# Mutating an antibody Fv against 5-formyltetrahydrofolate cyclo-ligase

A phenylalanine at the head of a run of glycines marked the site on the target, 5-formyltetrahydrofolate cyclo-ligase from Bacillaceae. Around it lay loops and a helix bearing both hydrophobic and charged side chains. All structures and outcomes described here were computed, and no binding was measured.

Target sequence: MVDKKQLRKMIMQQLTEMPSEQYTSLSEKLASQLFLTSHWQQSKVVALTISRFPEVDTFPIINKAWSEGKQVAIPKCLPKTREMNFRIFSSYDNLEVVYSGLQEPVVDKTKSVQPSEIDLLIVPGVAYTLKGDRIGFGGGYYDRYLVDYNGFTLSLAFPQQVVNKIPLDQHDLPVQKIITITE

Starting Fv: VH: QVQLVESGPEMRKPGESLKISCKTSGYLMRLNQLAWVRQLPGKGLQWMGIIFPGLSTARYHPSVQGHVTMSTDSSLTTAYLQWSSLKASDTGIYYCARALTFGFVPLGQDSWGQGTLVTVSS VL: DIQLTQSPDSLAVSLGERATINCKSSQSLYDEDTDDNYLAWYQHKSGQPPKLLFFWALGRASGVSDRFSGSGSGTDFTLTIDNLQAEDVALYYCQHLTGDNGNFGQGTKLEIK

Backbone model:
Amino acid sequence: MVDKKQLRKMIMQQLTEMPSEQYTSLSEKLASQLFLTSHWQQSKVVALTISRFPEVDTFPIINKAWSEGKQVAIPKCLPKTREMNFRIFSSYDNLEVVYSGLQEPVVDKTKSVQPSEIDLLIVPGVAYTLKGDRIGFGGGYYDRYLVDYNGFTLSLAFPQQVVNKIPLDQHDLPVQKIITITE
Amino acid sequence: QVQLVESGPEMRKPGESLKISCKTSGYLMRLNQLAWVRQLPGKGLQWMGIIFPGLSTARYHPSVQGHVTMSTDSSLTTAYLQWSSLKASDTGIYYCARALTFGFVPLGQDSWGQGTLVTVSS
Amino acid sequence: DIQLTQSPDSLAVSLGERATINCKSSQSLYDEDTDDNYLAWYQHKSGQPPKLLFFWALGRASGVSDRFSGSGSGTDFTLTIDNLQAEDVALYYCQHLTGDNGNFGQGTKLEIK
């Protein structure tokens, strides 16, 4: 069994080699499947991340949410505690770039939202099983957040990110649904 | 296929303006970062800064802050590096490069332009 | 500000032998969140753009020969080229990928002895 560090590196290498046309096509297919779920259709507040290649493209999802009158929350990370503060933003002008190119909400232009106010949380990660097992980027931010989150959780996964087994520890928390591409 | 194609060689005098370009294809600029790296005569590679397309935001190395401007076109396919007033010490080769990350994990500059020679002399 | 010091500044190595290039960082490049070191290695041949060899000190980039290997952690990193070939003549650079800027080492010139 490959350990978590090795699995992350293997998946990241595979994803970064993806041609842009494939990346765009698969991202659009995943978004379309998401929009057909009852959890998406019934949600009023959706939380997710601002994507960068090779993450599943979340911009179409954010734009769709706004076009449907949903509120969209994105995280501001607190590195000292590994906590996240999700904040409602209404425009890409509400964002700032922090270290490593992450885009985070500007506090003065956004409103904090509590876990209980988020209907749907789209959880990022590096690798998944179809049962909902997940590993992230190593900081434990979502595993920590999920402890107190009681809404619905799902992840969007490229085919390369779905594996049969993940080397989990007791702090790795699953998601309730995996949306991926099947033939 | 990822490609970055830079504009051709330039000759200028001190005090003149210049804008060089880096045209990208084969990837989505809006989802990536782009770095500028230069090599001055007799020196090694020097990171100049990085632009985050779509946000019109750049971070500059202190040695070039206030001296150069990094920008992109509205279609997010071409990046620019420009000087309002060149110095002879700006003579060198200027590279654009895709700066790749995954989440918050940096992967370095994985794809490079061919370089633009800029010569500034009286 | 993080400074990278490479050693040696230049070296000459016989064909088929091993070349070793060191990079020392003024601060640790280790990230405990990812359990990785954010250091990259580049090859820069005359008349060509730089080529990424390794990311995270040990992660081989696509198309890089297995004669090249990266090692090290924290502040001390090494690039090793086994079975040196004429095509390996180049300048080699390390780069840190942490903080607000990505400074390069001063470079190491590799020549055939």

Numbering runs sequentially along each chain. Binder residues are marked VH or VL, and all others belong to the target. Each design was made from, and compared with, the best one so far, called the working design.

## Design 1

The mutation was D to E at position 33 of VL, in CDR-L1, where the aspartate formed a salt bridge with R82 and lay against G139. Its predicted effect was to leave binding essentially as it was. The glutamate still touched R82 but lost the salt bridge, which new hydrophobic contacts elsewhere with M12 and Y141 may have offset. It was not kept.

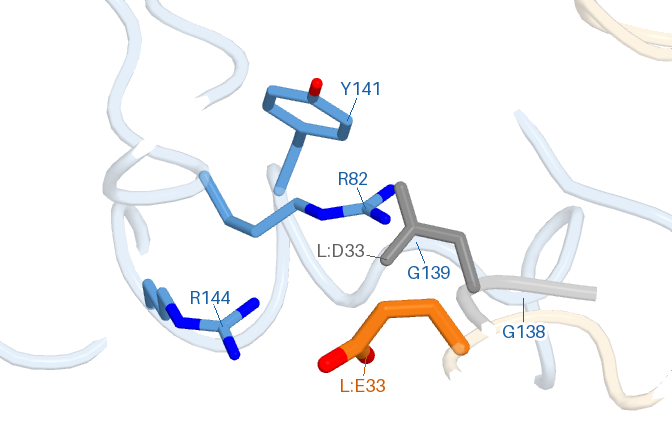
The mutation D to E at VL position 33 is shown near R82 and G139, with the old side chain gray, the new one orange and target residues blue. Dashes in these pictures mark polar contacts in a single prediction; a bond that most other predictions lack is treated as absent in the text.

## Design 2

N to Q at position 32 of VH was combined with D to G at position 35 and D to A at position 36 of VL. VH N32 had grazed F53, VL D35 had hydrogen-bonded to K5 through its backbone, and VL D36 had formed salt bridges with K5 and K9. These mutations likely made the Fv a far looser binder than the working design, and were dropped. VH Q32 rested against F53, but both VL residues largely let go. Removing acids that faced helical lysines was a plausible cause.

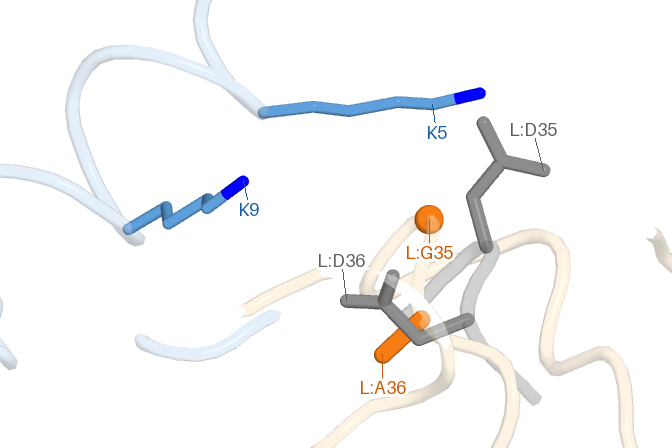
The VL mutations D to G at position 35 and D to A at position 36 are shown with K5 and K9.

## Design 3

CDR-H3 of VH received R to K at position 98, F to L at position 102 and G to S at position 103. VH R98 had brushed F53, VH F102 had nestled among M12, L15, P54, E55 and F137, and the VH G103 backbone had hydrogen-bonded to R52 and E55. Binding was expected to be much weaker, and the variant was discarded. It could not be placed reliably on the target. Leucine may have underfilled the pocket, or serine may have strained a turn suited to glycine.

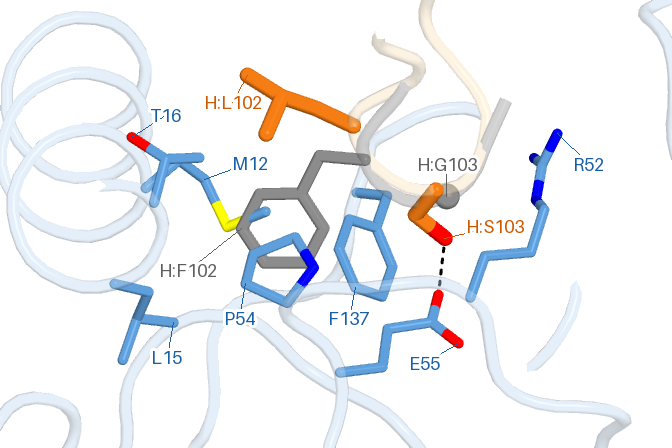
The VH mutations F to L at position 102 and G to S at position 103 are shown with M12, R52, E55 and F137.

## Design 4

R to G at position 98 of VH accompanied E to D at position 32 of VL. The arginine had only skimmed F53, whereas the glutamate had formed a salt bridge with R82. The pair severely compromised predicted affinity and was rejected. Neither replacement held a steady contact. Aspartate may have been too short to reach R82, or the arginine may have been needed to support the base of CDR-H3.

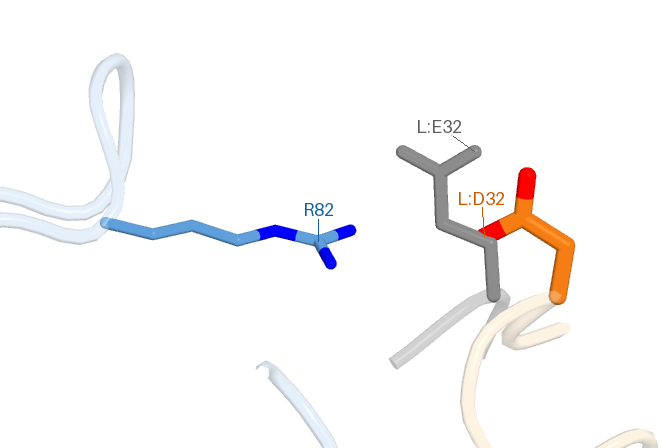
The mutation E to D at VL position 32 is shown with R82.

## Design 5

VH received Q to Y at position 33, L to V at position 100 and V to I at position 105. VH Q33 had lightly touched R52, S100 and G101, VH L100 had leaned on T16 and F53, and VH V105 had no lasting partner. With these mutations, the modelled complex was about as stable as before, so the working design stood. The Fv shifted, and VH Y33 met R52 and V97 and hydrogen-bonded to Q103, while VH V100 and VH I105 made no steady contact. Gains and losses perhaps cancelled.

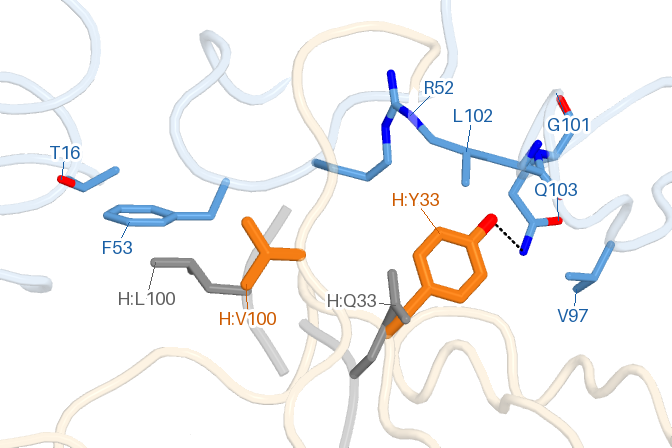
The VH mutations Q to Y at position 33 and L to V at position 100 are shown with T16, R52, F53, V97 and Q103.

## Design 6

The mutation was P to D at position 106 of VH, a CDR-H3 residue with no steady target contact. Of the two, the variant was predicted to be the better binder, and it became the working design. The aspartate only grazed S100, and the contacts gained elsewhere had also appeared in design 1, so they did not explain the result. Replacing the rigid proline may have relaxed the loop, and an acid may have suited the neighbourhood of R52.

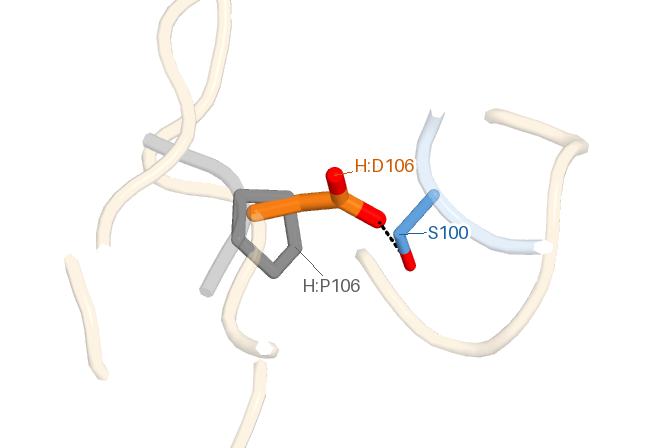
The mutation P to D at VH position 106 is shown with S100.

## Design 7

VL received F to G at framework position 55 and, in CDR-L2, L to M at position 58 and S to Y at position 62. VL F55 had rested on M12, VL L58 had brushed K9, and VL S62 had hydrogen-bonded to E17. Their combined effect was to reduce predicted binding, and they were set aside. VL G55 and VL M58 made no steady contact, and VL Y62 merely skimmed Q13 and E17. Uncovering M12 and losing the hydrogen bond could both have contributed.

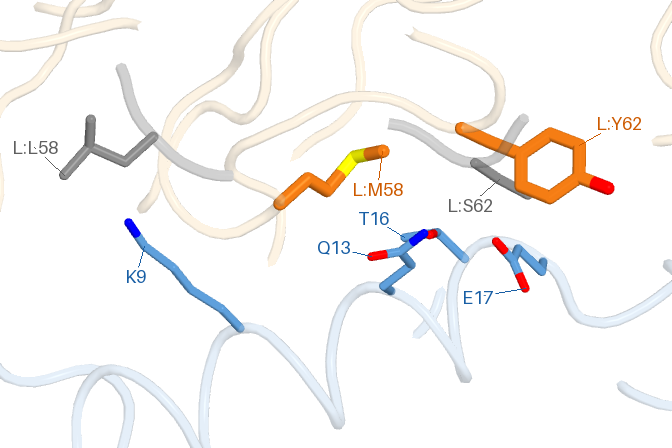
The VL mutations L to M at position 58 and S to Y at position 62 are shown with K9, Q13 and E17.

## Design 8

VH received L to Q at position 55, L to D at position 100 and T to L at position 101. VH L55 had contacted E96, V97 and Q103, VH L100 had lain against T16 and F53, and VH T101 had hydrogen-bonded to R52. The prediction was a far looser binder, which was not pursued. No dependable binding geometry emerged. Polar groups probably suited the leucines' partly hydrophobic surroundings poorly, and a branched leucine may have crowded R52.

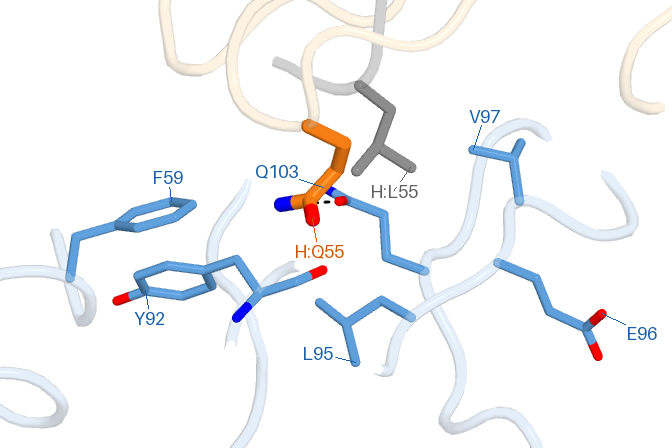
The mutation L to Q at VH position 55 is shown with E96, V97 and Q103.

## Design 9

VH received L to V at position 28, T to G at position 101 and F to M at position 102. VH L28 had touched Y23, VH T101 had bonded to R52, and VH F102 had filled the pocket of M12, L15, P54, V126 and F137. Binding was expected to be on par with the working design, which was retained. VH V28 met S20 instead, and VH M102 kept most of the pocket contacts. VH G101 gave up the bond to R52, but VH Q33 took it over, possibly compensating.

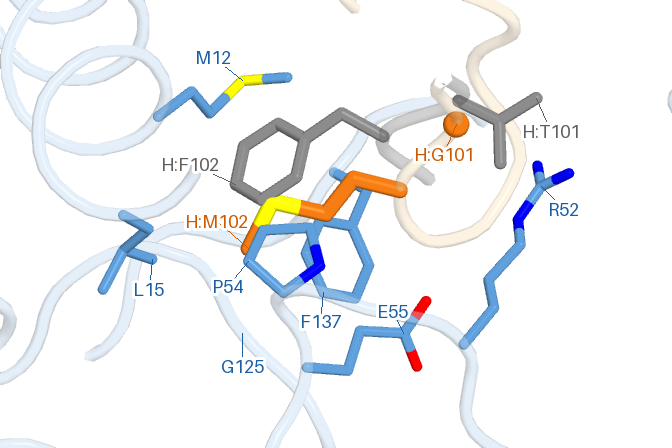
The VH mutations T to G at position 101 and F to M at position 102 are shown with M12, L15, R52, P54 and F137.

## Design 10

F to M at position 102 of VH was then made alone, replacing the same pocket-filling ring. The mutation compromised predicted affinity and was not adopted. Methionine reached M12 and F137 but lost L15, P54 and V126. The flexible chain probably filled the pocket less well than a ring, a cost that the accompanying mutations in design 9 seem to have masked.

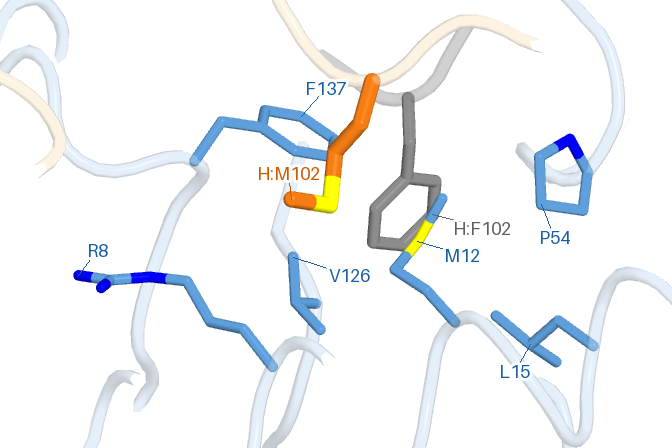
The mutation F to M at VH position 102 is shown with M12, L15, P54, V126 and F137.

## Design 11

L to F at position 107 of VH was paired with D to L at position 100 of VL, in CDR-L3. The leucine had touched M12, and the aspartate had hydrogen-bonded to the backbone of S100. With both mutations, the modelled complex was much less stable, and neither was kept. VH F107 still met M12, but VL F55 no longer did, and VL L100 only brushed Y99. Crowding by the ring or loss of the hydrogen bond may have been responsible.

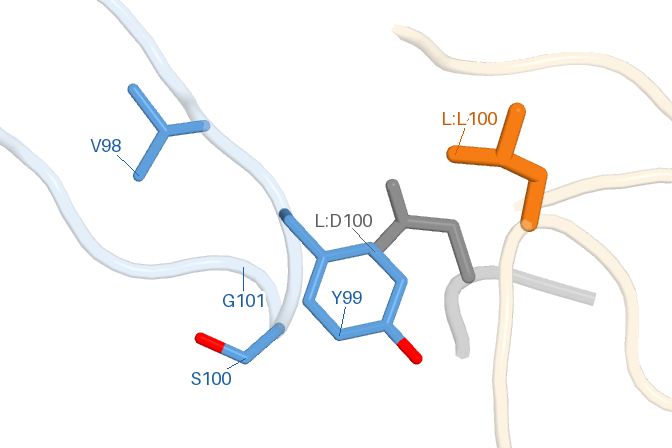
The mutation D to L at VL position 100 is shown with Y99 and S100.

## Design 12

The mutation was L to Y at position 55 of VH, in CDR-H2, where leucine lay against E96, V97 and Q103. Of the two, the working design was the better predicted binder, and it stayed. Yet tyrosine contacted Y92, L95 and V97 and hydrogen-bonded to Q103. These richer contacts did not account for the decline, although the bulky ring may have fitted only under strain.

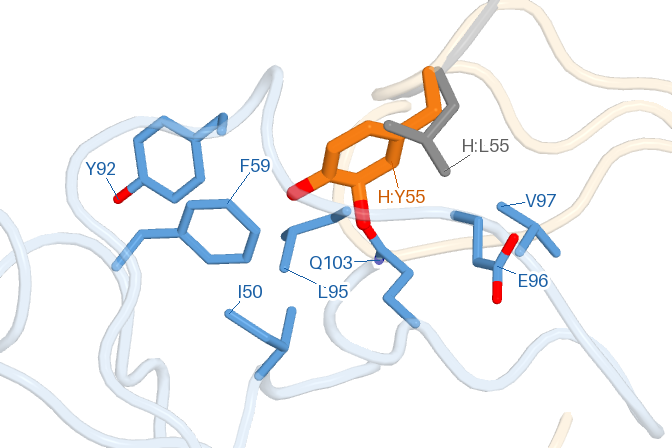
The mutation L to Y at VH position 55 is shown with Y92, L95, V97 and Q103.

## Design 13

VH received Q to F at position 33 and T to G at position 101. The glutamine had hydrogen-bonded to the backbone of S100, and the threonine to R52. Together they boosted predicted binding, giving a new working design. VH F33 settled against R52, V97, G101 and Q103, while VH F52 and VH L55 left V97 and met F59. The ring may have gained from covering the flat arginine group and the valine, with glycine making room, but neither mutation was tested alone.

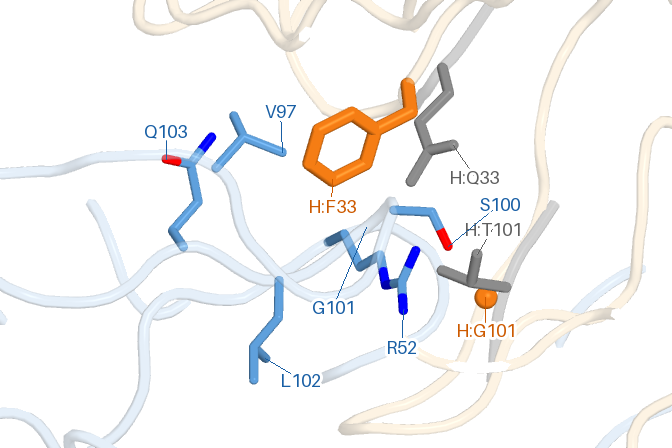
The VH mutations Q to F at position 33 and T to G at position 101 are shown with R52, V97, G101 and Q103.

## Design 14

F to Y at position 33 and D to S at position 106 of VH were joined by G to Y at position 99 of VL. VH F33 had covered R52 and V97, VH D106 had by now formed a salt bridge with R52 and a hydrogen bond with S100, and VL G99 had skimmed V98, Y99 and S100. The variant was likely neither tighter nor looser as a binder, and was not adopted. VH Y33 hydrogen-bonded to Q103, and VL Y99 met P79 and Y99 and made a backbone bond with S100. These gains perhaps balanced the interactions forfeited by VH S106.

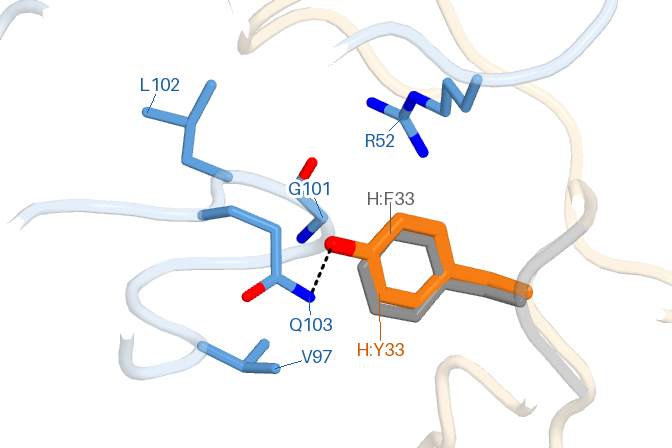
The mutation F to Y at VH position 33 is shown with R52, V97, G101 and Q103.

## Design 15

VH received M to F at position 29, V to L at position 105 and L to M at position 107. VH M29 had no steady partner, VH V105 had grazed R52 and F137, and VH L107 had touched M12. Binding was expected to be stronger, and all three were carried forward. VH F29 stayed clear of the target, but VH L105 reached M12 and F137, and VH M107 spanned M12 and T16. Fuller hydrophobic packing probably outweighed the lost salt bridges from VH R30 to D57 and VH D106 to R52.

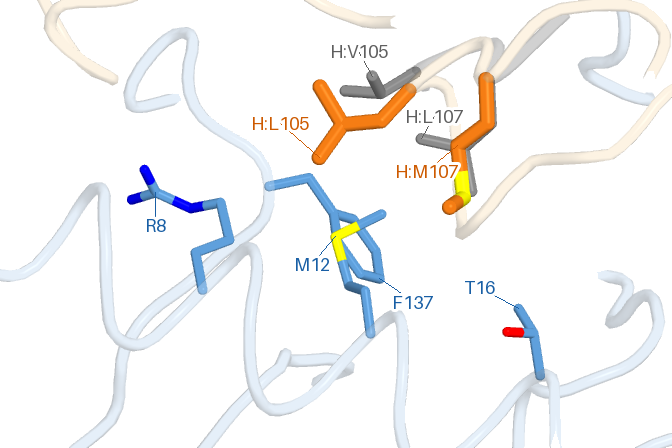
The VH mutations V to L at position 105 and L to M at position 107 are shown with M12, T16 and F137.

## What the target favored

Design 15 was the best overall, with a confidently modelled interface and much stronger predicted binding than the starting Fv. It carried the VH mutations of designs 6, 13 and 15, with VL unchanged.

Final Fv: VH: QVQLVESGPEMRKPGESLKISCKTSGYLFRLNFLAWVRQLPGKGLQWMGIIFPGLSTARYHPSVQGHVTMSTDSSLTTAYLQWSSLKASDTGIYYCARALGFGFLDMGQDSWGQGTLVTVSS VL: DIQLTQSPDSLAVSLGERATINCKSSQSLYDEDTDDNYLAWYQHKSGQPPKLLFFWALGRASGVSDRFSGSGSGTDFTLTIDNLQAEDVALYYCQHLTGDNGNFGQGTKLEIK

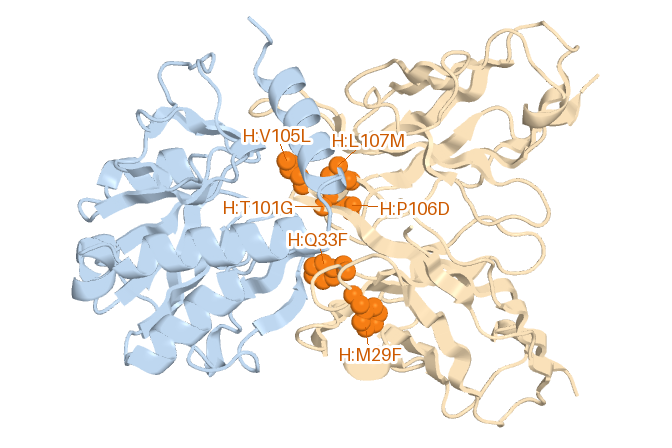
The whole final complex is shown with the target pale blue, the binder pale orange and side chains that differ from the start as orange spheres.

The predictions favored a hydrophobic CDR-H3 around M12 and F137, with VH F102 in the pocket, VH G103 and VH F104 beside it, and the longer aliphatic chains of VH L105 and VH M107 alongside. They preferred aspartate to proline at VH position 106. They also favored an aromatic ring at VH position 33 over R52 and V97, together with glycine at VH position 101. At the rim, the better designs kept acidic CDR-L1 residues facing K5, K9 and R82, and VL D100 in CDR-L3.

The predictions argued against methionine alone at VH position 102 and tyrosine at VH position 55. Less certainly, because the mutations came in groups, they disfavored removing or shortening the VL acids, replacing VH R98 or VL F55, and putting polar residues in place of VH L55 and VH L100.